Scientist: The target is Sensor of ECF-type sigma factor: MNKLVIILFLLAATVQAQDGKHEKIKAWKTAYITEKLSLTSSEAEKFWPIYNNFDEKFHELRKKERTEIFHKLRNGLENLSDAEANELIDKNLSIETSELELRKQLTAELRKVLSPKKIITLKKAENDFKRELLDRYRHGKGEKGEKGPKGPK

The starting minibinder is: DEEENELIVEYFVDFIEENPPQDVAIFLNKGGNPGDFEEMKKVLDLVKKHKELKGDLKYILNKAIEKLKSSDYDEKVKKIYISIYKKVIKVLDE

Modelled complex:
């Protein structure tokens, strides 16, 4: 068993102890990305606090996009005044700008910790994790107890 | 677990939004039996229970259809991918 995966799994569980409800998916994401990027214990110890902080900010930004842009546009434009449409244009540009700034900041912090090749791999690892999670869920592999992804054995 | 289910739906919506429409269409049809989404049914039923995220997903899928229409893909390939997205939208409306 990879000691790095065990340590990161335990750390993720500790951080999530209060709620516990998202622990399994978050622990699996941690283990998956750690393995996919071949993070050493030292790299993982520095990477995960940085990544988790930015991941929360990206999540909030995507929620803002849904509530402030998508919800207003999904029923068509006929109910929008020109003033409201201009506001949506400005909000969308602000969201895109914020996303780019977060990506630049995350990259700057990761360059202090990871090789460039590992940083390039991160985007693919994130997408692969989402695909794997969805594949397991749609195949009915969420057994009783909702254990989620395979933990260390 | 309702909070875990909501997270799964959010990841599904994010995955569809963040990836090229053609890759999403291939994923949605992966492992499926002809003419249905049996392996996707569990995820789609979960999306139906989250009314706001369902609306967001339908919006994203319609945008993806428009991107496919304007793409450089072969017309036969476009029709296949668009039909997959339209089937998903139809299932969400059931």
């Amino acid at each position: 068993m990879n000691k790095l995966v065990i340590i990161l799994f335990l750390l993720a569980a500790t951080v999530q102890a209060q709620d516990g409800k998202h622990e399994k998916i978050k622990a699996w994401k941690t283990a998956y990305i750690t393995e996919k990027l071949s993070l050493t214990s030292s790299e993982a110890e520095k990477f995960w606090p940085i990544y988790n902080n930015f991941d929360e900010k990206f999540h909030e930004l995507r929620k803002k996009e849904r509530t402030e842009i998508f919800h207003k546009l999904r029923n068509g434009l006929e109910n929008l005044s020109d003033a409201e449409a201009n506001e949506l244009i400005d909000k969308n540009l602000s969201i895109e700008t914020s996303e780019l700034e977060l990506r630049k900041q995350l990259t700057a912090e990761l360059r202090k910790v990871l090789s460039p090749k590992k940083i390039i791999t991160l985007k693919k690892a994130e997408n692969d994790f989402k695909r794997e999670l969805l594949d397991r869920y749609r195949h009915g592999k969420g057994e009783k107890g909702e254990k989620g992804p395979k933990g260390p054995k | 677990d309702e909070e875990e289910n909501e997270l799964i739906v959010e990841y599904f919506v994010d995955f569809i939004e963040e990836n090229p429409p053609q890759d999403v269409a291939i994923f949605l049809n992966k492992g499926g039996n002809p003419g249905d989404f049996e392996e996707m049914k569990k995820v789609l039923d979960l999306v139906k229970k989250h009314k706001e995220l369902k609306g967001d997903l339908k919006y994203i899928l319609n945008k993806a259809i428009e991107k496919l229409k304007s793409s450089d893909y072969d017309e036969k390939v476009k029709k296949i991918y668009i039909s997959i997205y339209k089937k998903v939208i139809k299932v969400l409306d059931e």

Colleague: All structures and binding outcomes here are computed, with no experiment behind them.

Scientist: The first design combines E18→D and L28→Y. Binder E18, in helix 1, forms salt bridges with target R62 and K130, while L28, in helix 2, only grazes target R138. What happens?

Colleague: It is expected to be a far weaker binder than the start, and no reliable complex emerges. The shorter aspartate may fall short of its partners, but the bulky tyrosine could also be responsible.

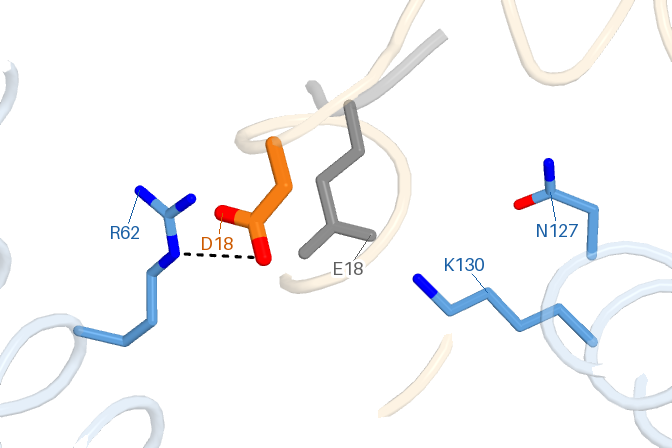
E18→D beside target R62, N127 and K130, with the old side chain gray, the new one orange and target residues blue. These views use one predicted model apiece and draw its polar contacts as dashes; the discussion ignores those that don't recur across predictions.

Scientist: What about D14→I? This helix 1 aspartate pairs with target R62 and R66.

Colleague: That is predicted to be strongly deleterious, leaving the binder's placement uncertain. Isoleucine cannot form salt bridges, so these arginines probably need an acidic partner.

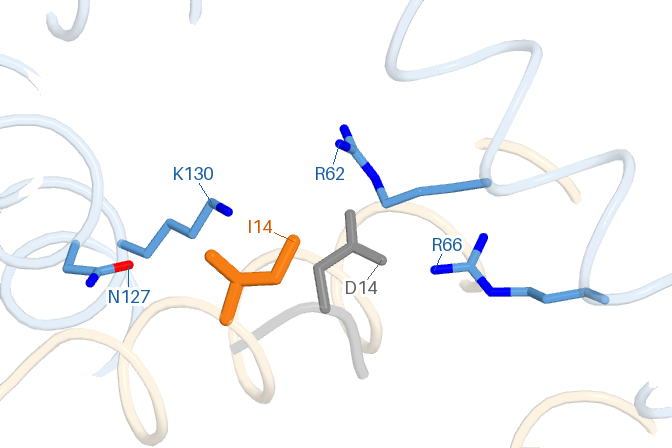
D14→I overlaid on the earlier design's pose, with target R62, R66, N127 and K130.

Scientist: Next come F15→L and V43→I. Binder F15 lies against target R131 and L134, and V43, in helix 3, against target Y137 and R138.

Colleague: The result is a much poorer predicted binder, without a dependable docking arrangement, so the start remains the running best. Leucine may cover less surface than the ring, though the two effects cannot be separated.

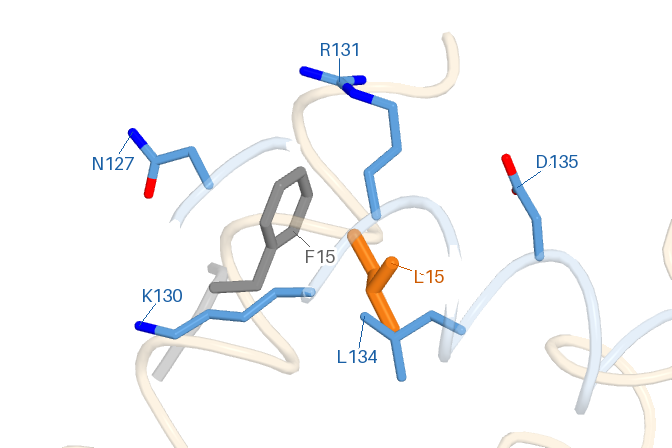
F15→L overlaid on the earlier design's pose, near target R131 and L134.

Scientist: In helix 4, binder Y59 rests on target F70, L73 and R74. How does Y59→F fare?

Colleague: It gives a better predicted binder, which becomes the running best. Phenylalanine touches the same residues, so the contacts do not explain the gain. Perhaps this largely nonpolar patch prefers a ring without a hydroxyl, which is costly to remove from water.

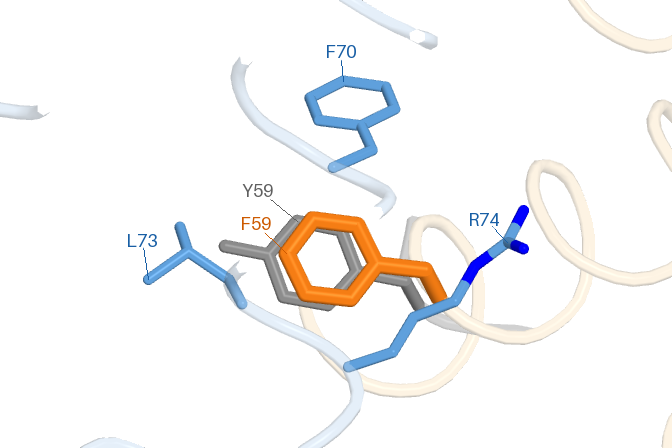
Y59→F with target F70, L73 and R74.

Scientist: Suppose V43→I now comes with A64→Q. The valine meets target Y137 and R138, while the helix 4 alanine has no lasting contact with the target.

Colleague: Together they are predicted to be highly deleterious, and are not kept. With no trustworthy complex to inspect, the cause is unclear.

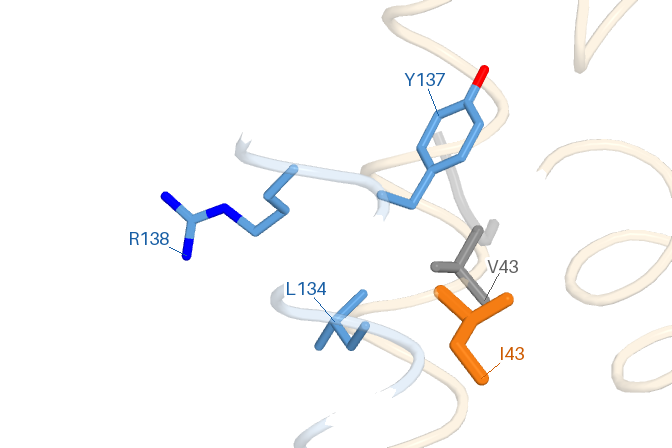
V43→I near target L134, Y137 and R138.

Scientist: And V43→I, at that same site, with V13→L? Binder V13, in helix 1, just brushes target R66.

Colleague: This design is expected to be a stronger binder, and both substitutions carry forward. L13 still only brushes R66, while I43 keeps the valine's contacts and also reaches target L134. Elsewhere, binder E18 regains a salt bridge to target R62, and binder E52 loses its hydrogen bond to target H71. Isoleucine may fill the site better, but it also appears in two poor designs, so its value seems to depend on the accompanying substitution.

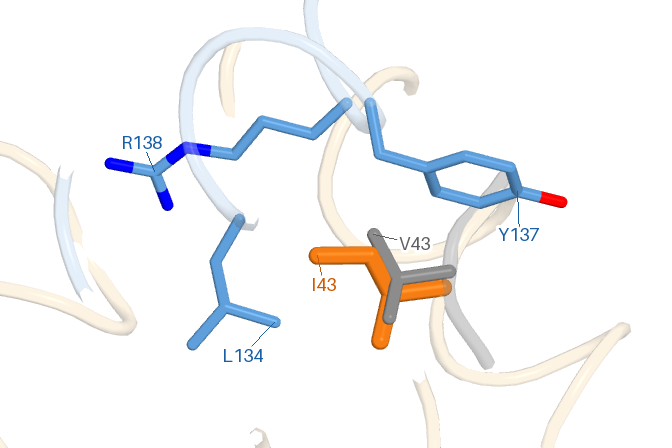
V43→I alongside target L134, Y137 and R138.

Scientist: Binder E17 touches target F70 and sits near the like-charged target E65, while binder E18 bridges to target R62 and K130. What do E17→V and E18→Q do?

Colleague: They make a far poorer predicted binder than the running best. The binder shifts, V17 has no steady contact, and Q18 hydrogen-bonds to K130 in place of the salt bridges. Losing those bridges and the F70 contact plausibly outweighs any relief of repulsion.

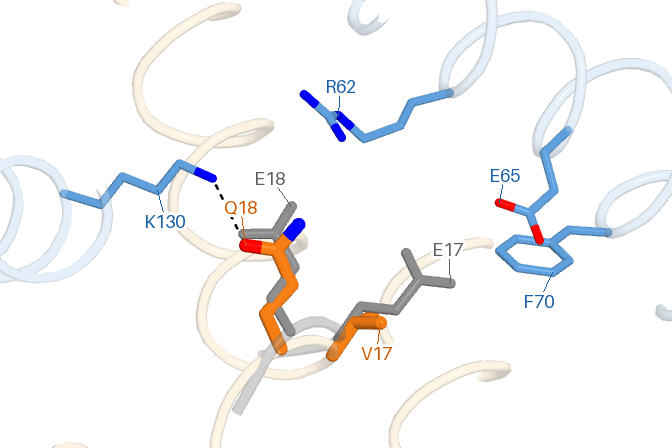
E17→V and E18→Q with target R62, E65, F70 and K130.

Scientist: Then consider E3→Q with E18→R. Binder E3, early in helix 1, skims target K21 and H22, and E18 has those same salt bridges.

Colleague: A much weaker binder is expected, with no convincing bound position. Arginine would face the target's positive R62 and K130, making repulsion a likely cause, although E3→Q may contribute.

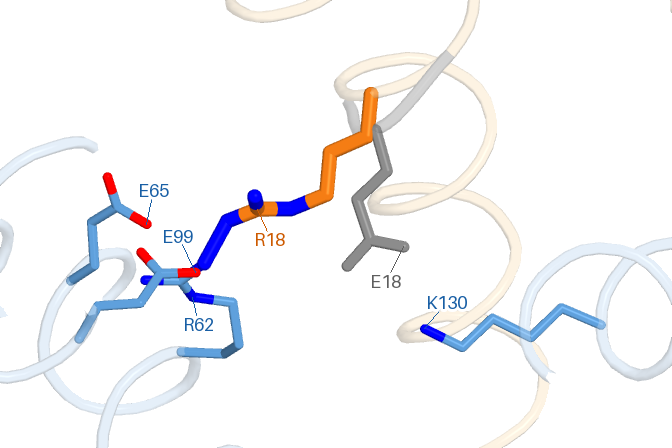
E18→R among target R62, E65, E99 and K130.

Scientist: Binder F12, also in helix 1, leans on target L134. What about F12→M?

Colleague: It is predicted to be strongly deleterious. Methionine still reaches L134, but the binder moves: its K30 leaves target R138, and its K42 loses a hydrogen bond to the backbone of target Y137. The rigid ring may hold an orientation that a flexible chain cannot.

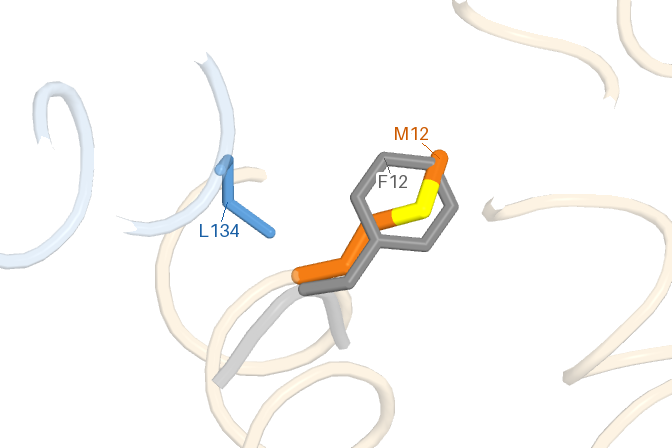
F12→M beside target L134.

Scientist: Next are E52→D and A64→Q, both in helix 4. Binder E52 touches target H71 and holds target R74 through a salt bridge and a backbone hydrogen bond. A64 has no steady target partner.

Colleague: The pair yields a better predicted binder and a new running best. D52 keeps those interactions, and Q64 makes no lasting contact. Binder E10 now lies against target R66, binder D14 gains a salt bridge to target K130, and binder E17 leaves target F70. The shorter acid may seat the binder better, though its effect is not isolated. I43 and Q64 now coexist despite their earlier poor showing, which again suggests that context matters.

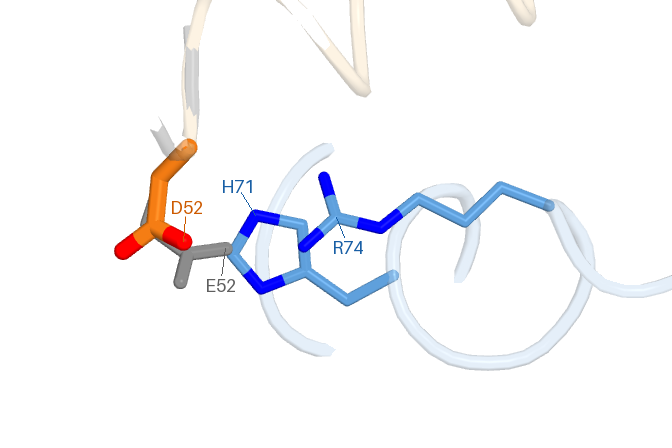
E52→D with target H71 and R74.

Scientist: Back in helix 1, binder L7 contacts target I25. What follows from L7→V?

Colleague: The design is expected to be a weaker binder. Valine touches target H22 as well as I25, so local contacts offer little explanation. Further along, binder D14 switches its salt bridge from target K130 to R66, and binder E10 loses R66. The shorter, branched side chain may subtly reseat the helix.

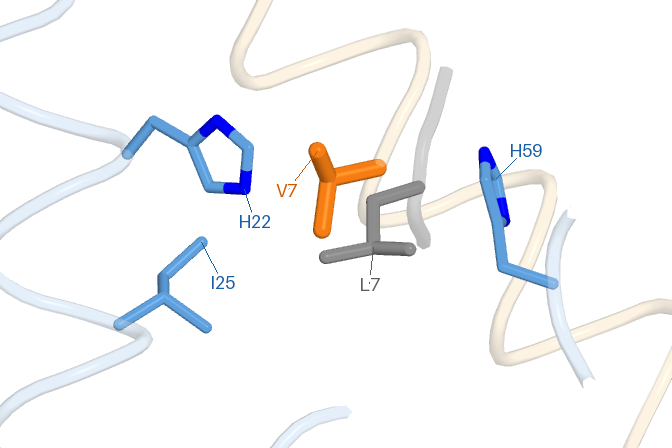
L7→V near target H22, I25 and H59.

Scientist: How about L13→Q with D52→L? Binder L13 lightly touches target R66, while D52 engages target H71 and R74.

Colleague: That is a far poorer predicted binder, and its placement is unresolved. Leucine cannot supply the salt bridge to R74, a likely cost, but a polar residue at position 13 could also disturb the binder's own packing.

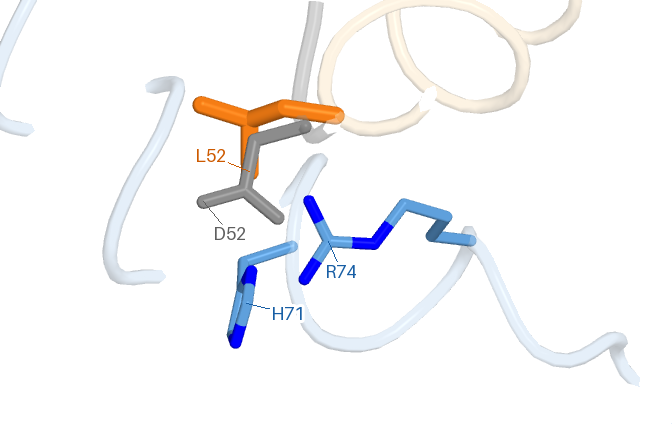
D52→L beside target H71 and R74.

Scientist: Take Y11→N and L46→I. Binder Y11, in helix 1, spans target F129, K130 and L133, and L46, in helix 3, meets target Y137.

Colleague: The combination is predicted to be severely deleterious. N11 retains only L133, I46 has no stable contact, and binder E10 loses target H59 and R66. Both substitutions give up nonpolar packing, so either could account for the decline.

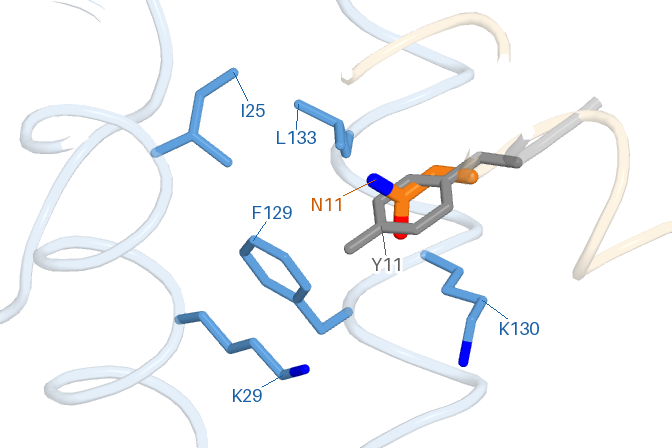
Y11→N with target residues including F129, K130 and L133.

Scientist: In helix 2, binder F27 nestles against target R131, L134 and R138, with a backbone hydrogen bond to R138. What does F27→I do?

Colleague: It is expected to make a much weaker binder. Isoleucine only skims those residues, and the hydrogen bond disappears. A broad ring is probably better at covering the leucine and the long arginine side chains.

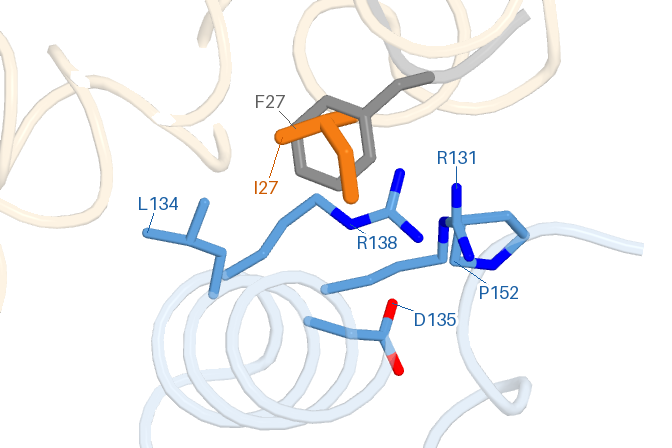
F27→I near target R131, L134, D135 and R138.

Scientist: And I60→Y? This helix 4 isoleucine sits against target F70.

Colleague: That substitution is predicted to be highly deleterious. Tyrosine still meets F70, but binder E10 and L53 lose target R66, and binder I43 loses target L134. Despite new contacts early in helix 1, the larger ring may wedge other parts of the interface apart.

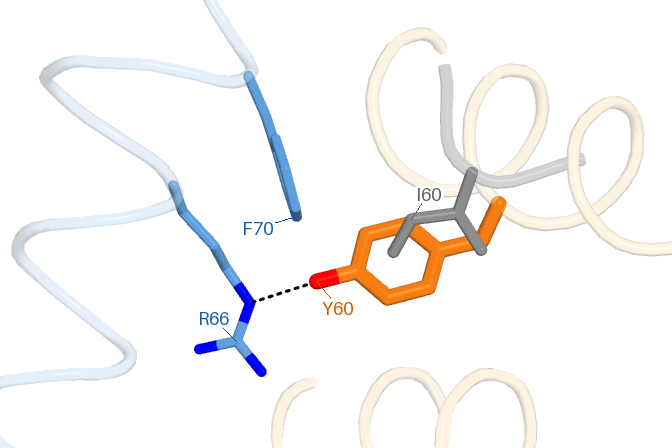
I60→Y with target R66 and F70.

Scientist: What of E4→M and E17→K in helix 1? Binder E4 touches target I25, and E17 remains near target E65.

Colleague: They produce a much poorer predicted binder. M4 adds contact with target K21, and K17 forms a salt bridge to E65 but also approaches the target's positive R62. Binder E10 and L53 lose target R66. Lysine may simply trade one repulsion for another, though methionine's share is unknown.

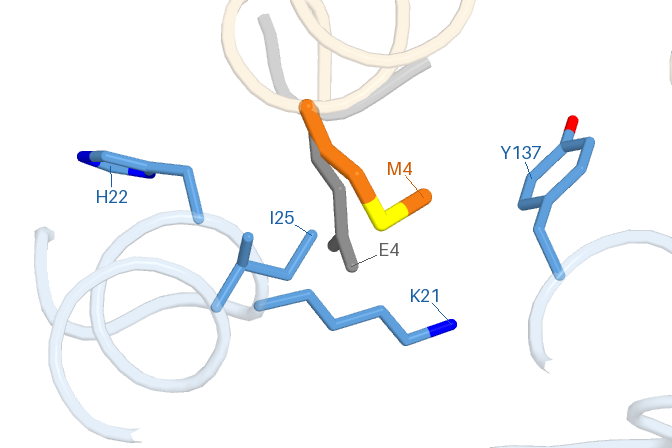
E4→M among target K21, H22, I25 and Y137.

Scientist: Binder I43 contacts target L134, Y137 and R138. How does I43→F compare?

Colleague: It is expected to be a weaker binder than the running best. Phenylalanine keeps Y137 and R138 but misses L134. Binder E4 gains a hydrogen bond to Y137, while binder E10 loses one to target H59 and binder Y11 leaves target F129. The ring may be too bulky for a site that accommodates valine or isoleucine.

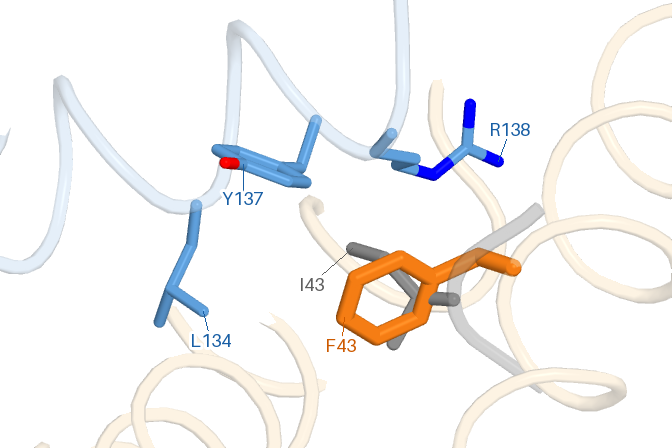
I43→F beside target L134, Y137 and R138.

Scientist: Which design is best overall?

Colleague: The one carrying V13→L, V43→I, E52→D, Y59→F and A64→Q. It is a far better predicted binder than the start, with a confidently modelled interface: DEEENELIVEYFLDFIEENPPQDVAIFLNKGGNPGDFEEMKKILDLVKKHKDLKGDLKFILNKQIEKLKSSDYDEKVKKIYISIYKKVIKVLDE

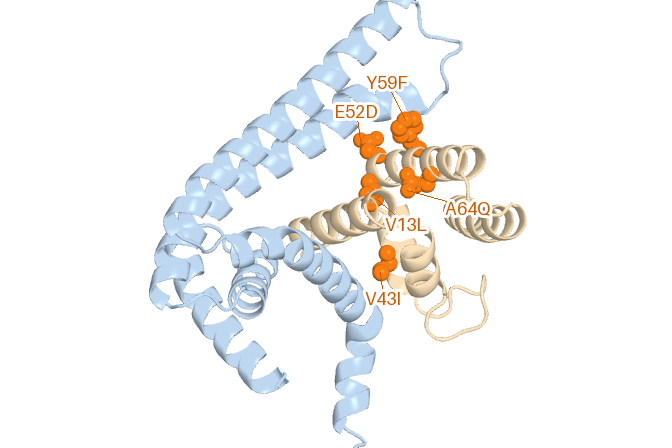
The final complex, with the target pale blue, the binder pale orange and side chains that differ from the start as orange spheres.

Scientist: So what does this target want from a binder?

Colleague: The predictions favor aromatic rings along the target helix running from F129 to R138. The evidence is clearest for binder F12 and F27, while Y11 and F15 change only in paired substitutions. Medium-sized aliphatic residues at binder positions 43 and 46 suit the area around target Y137. At the target's F70 patch, the preference is for phenylalanine at binder position 59 and isoleucine at 60, each over tyrosine.

They also favor acids facing the target's basic residues: binder E10, D14 and E18 toward target R62, R66 and K130, and binder D52 and D56 toward target R74. They argue against neutralizing or reversing the charges at 14, 18 and 52, replacing the interface rings with nonaromatic side chains, shortening L7, or putting rings at 43 or 60. A substitution such as V43→I is best judged together with the others it accompanies.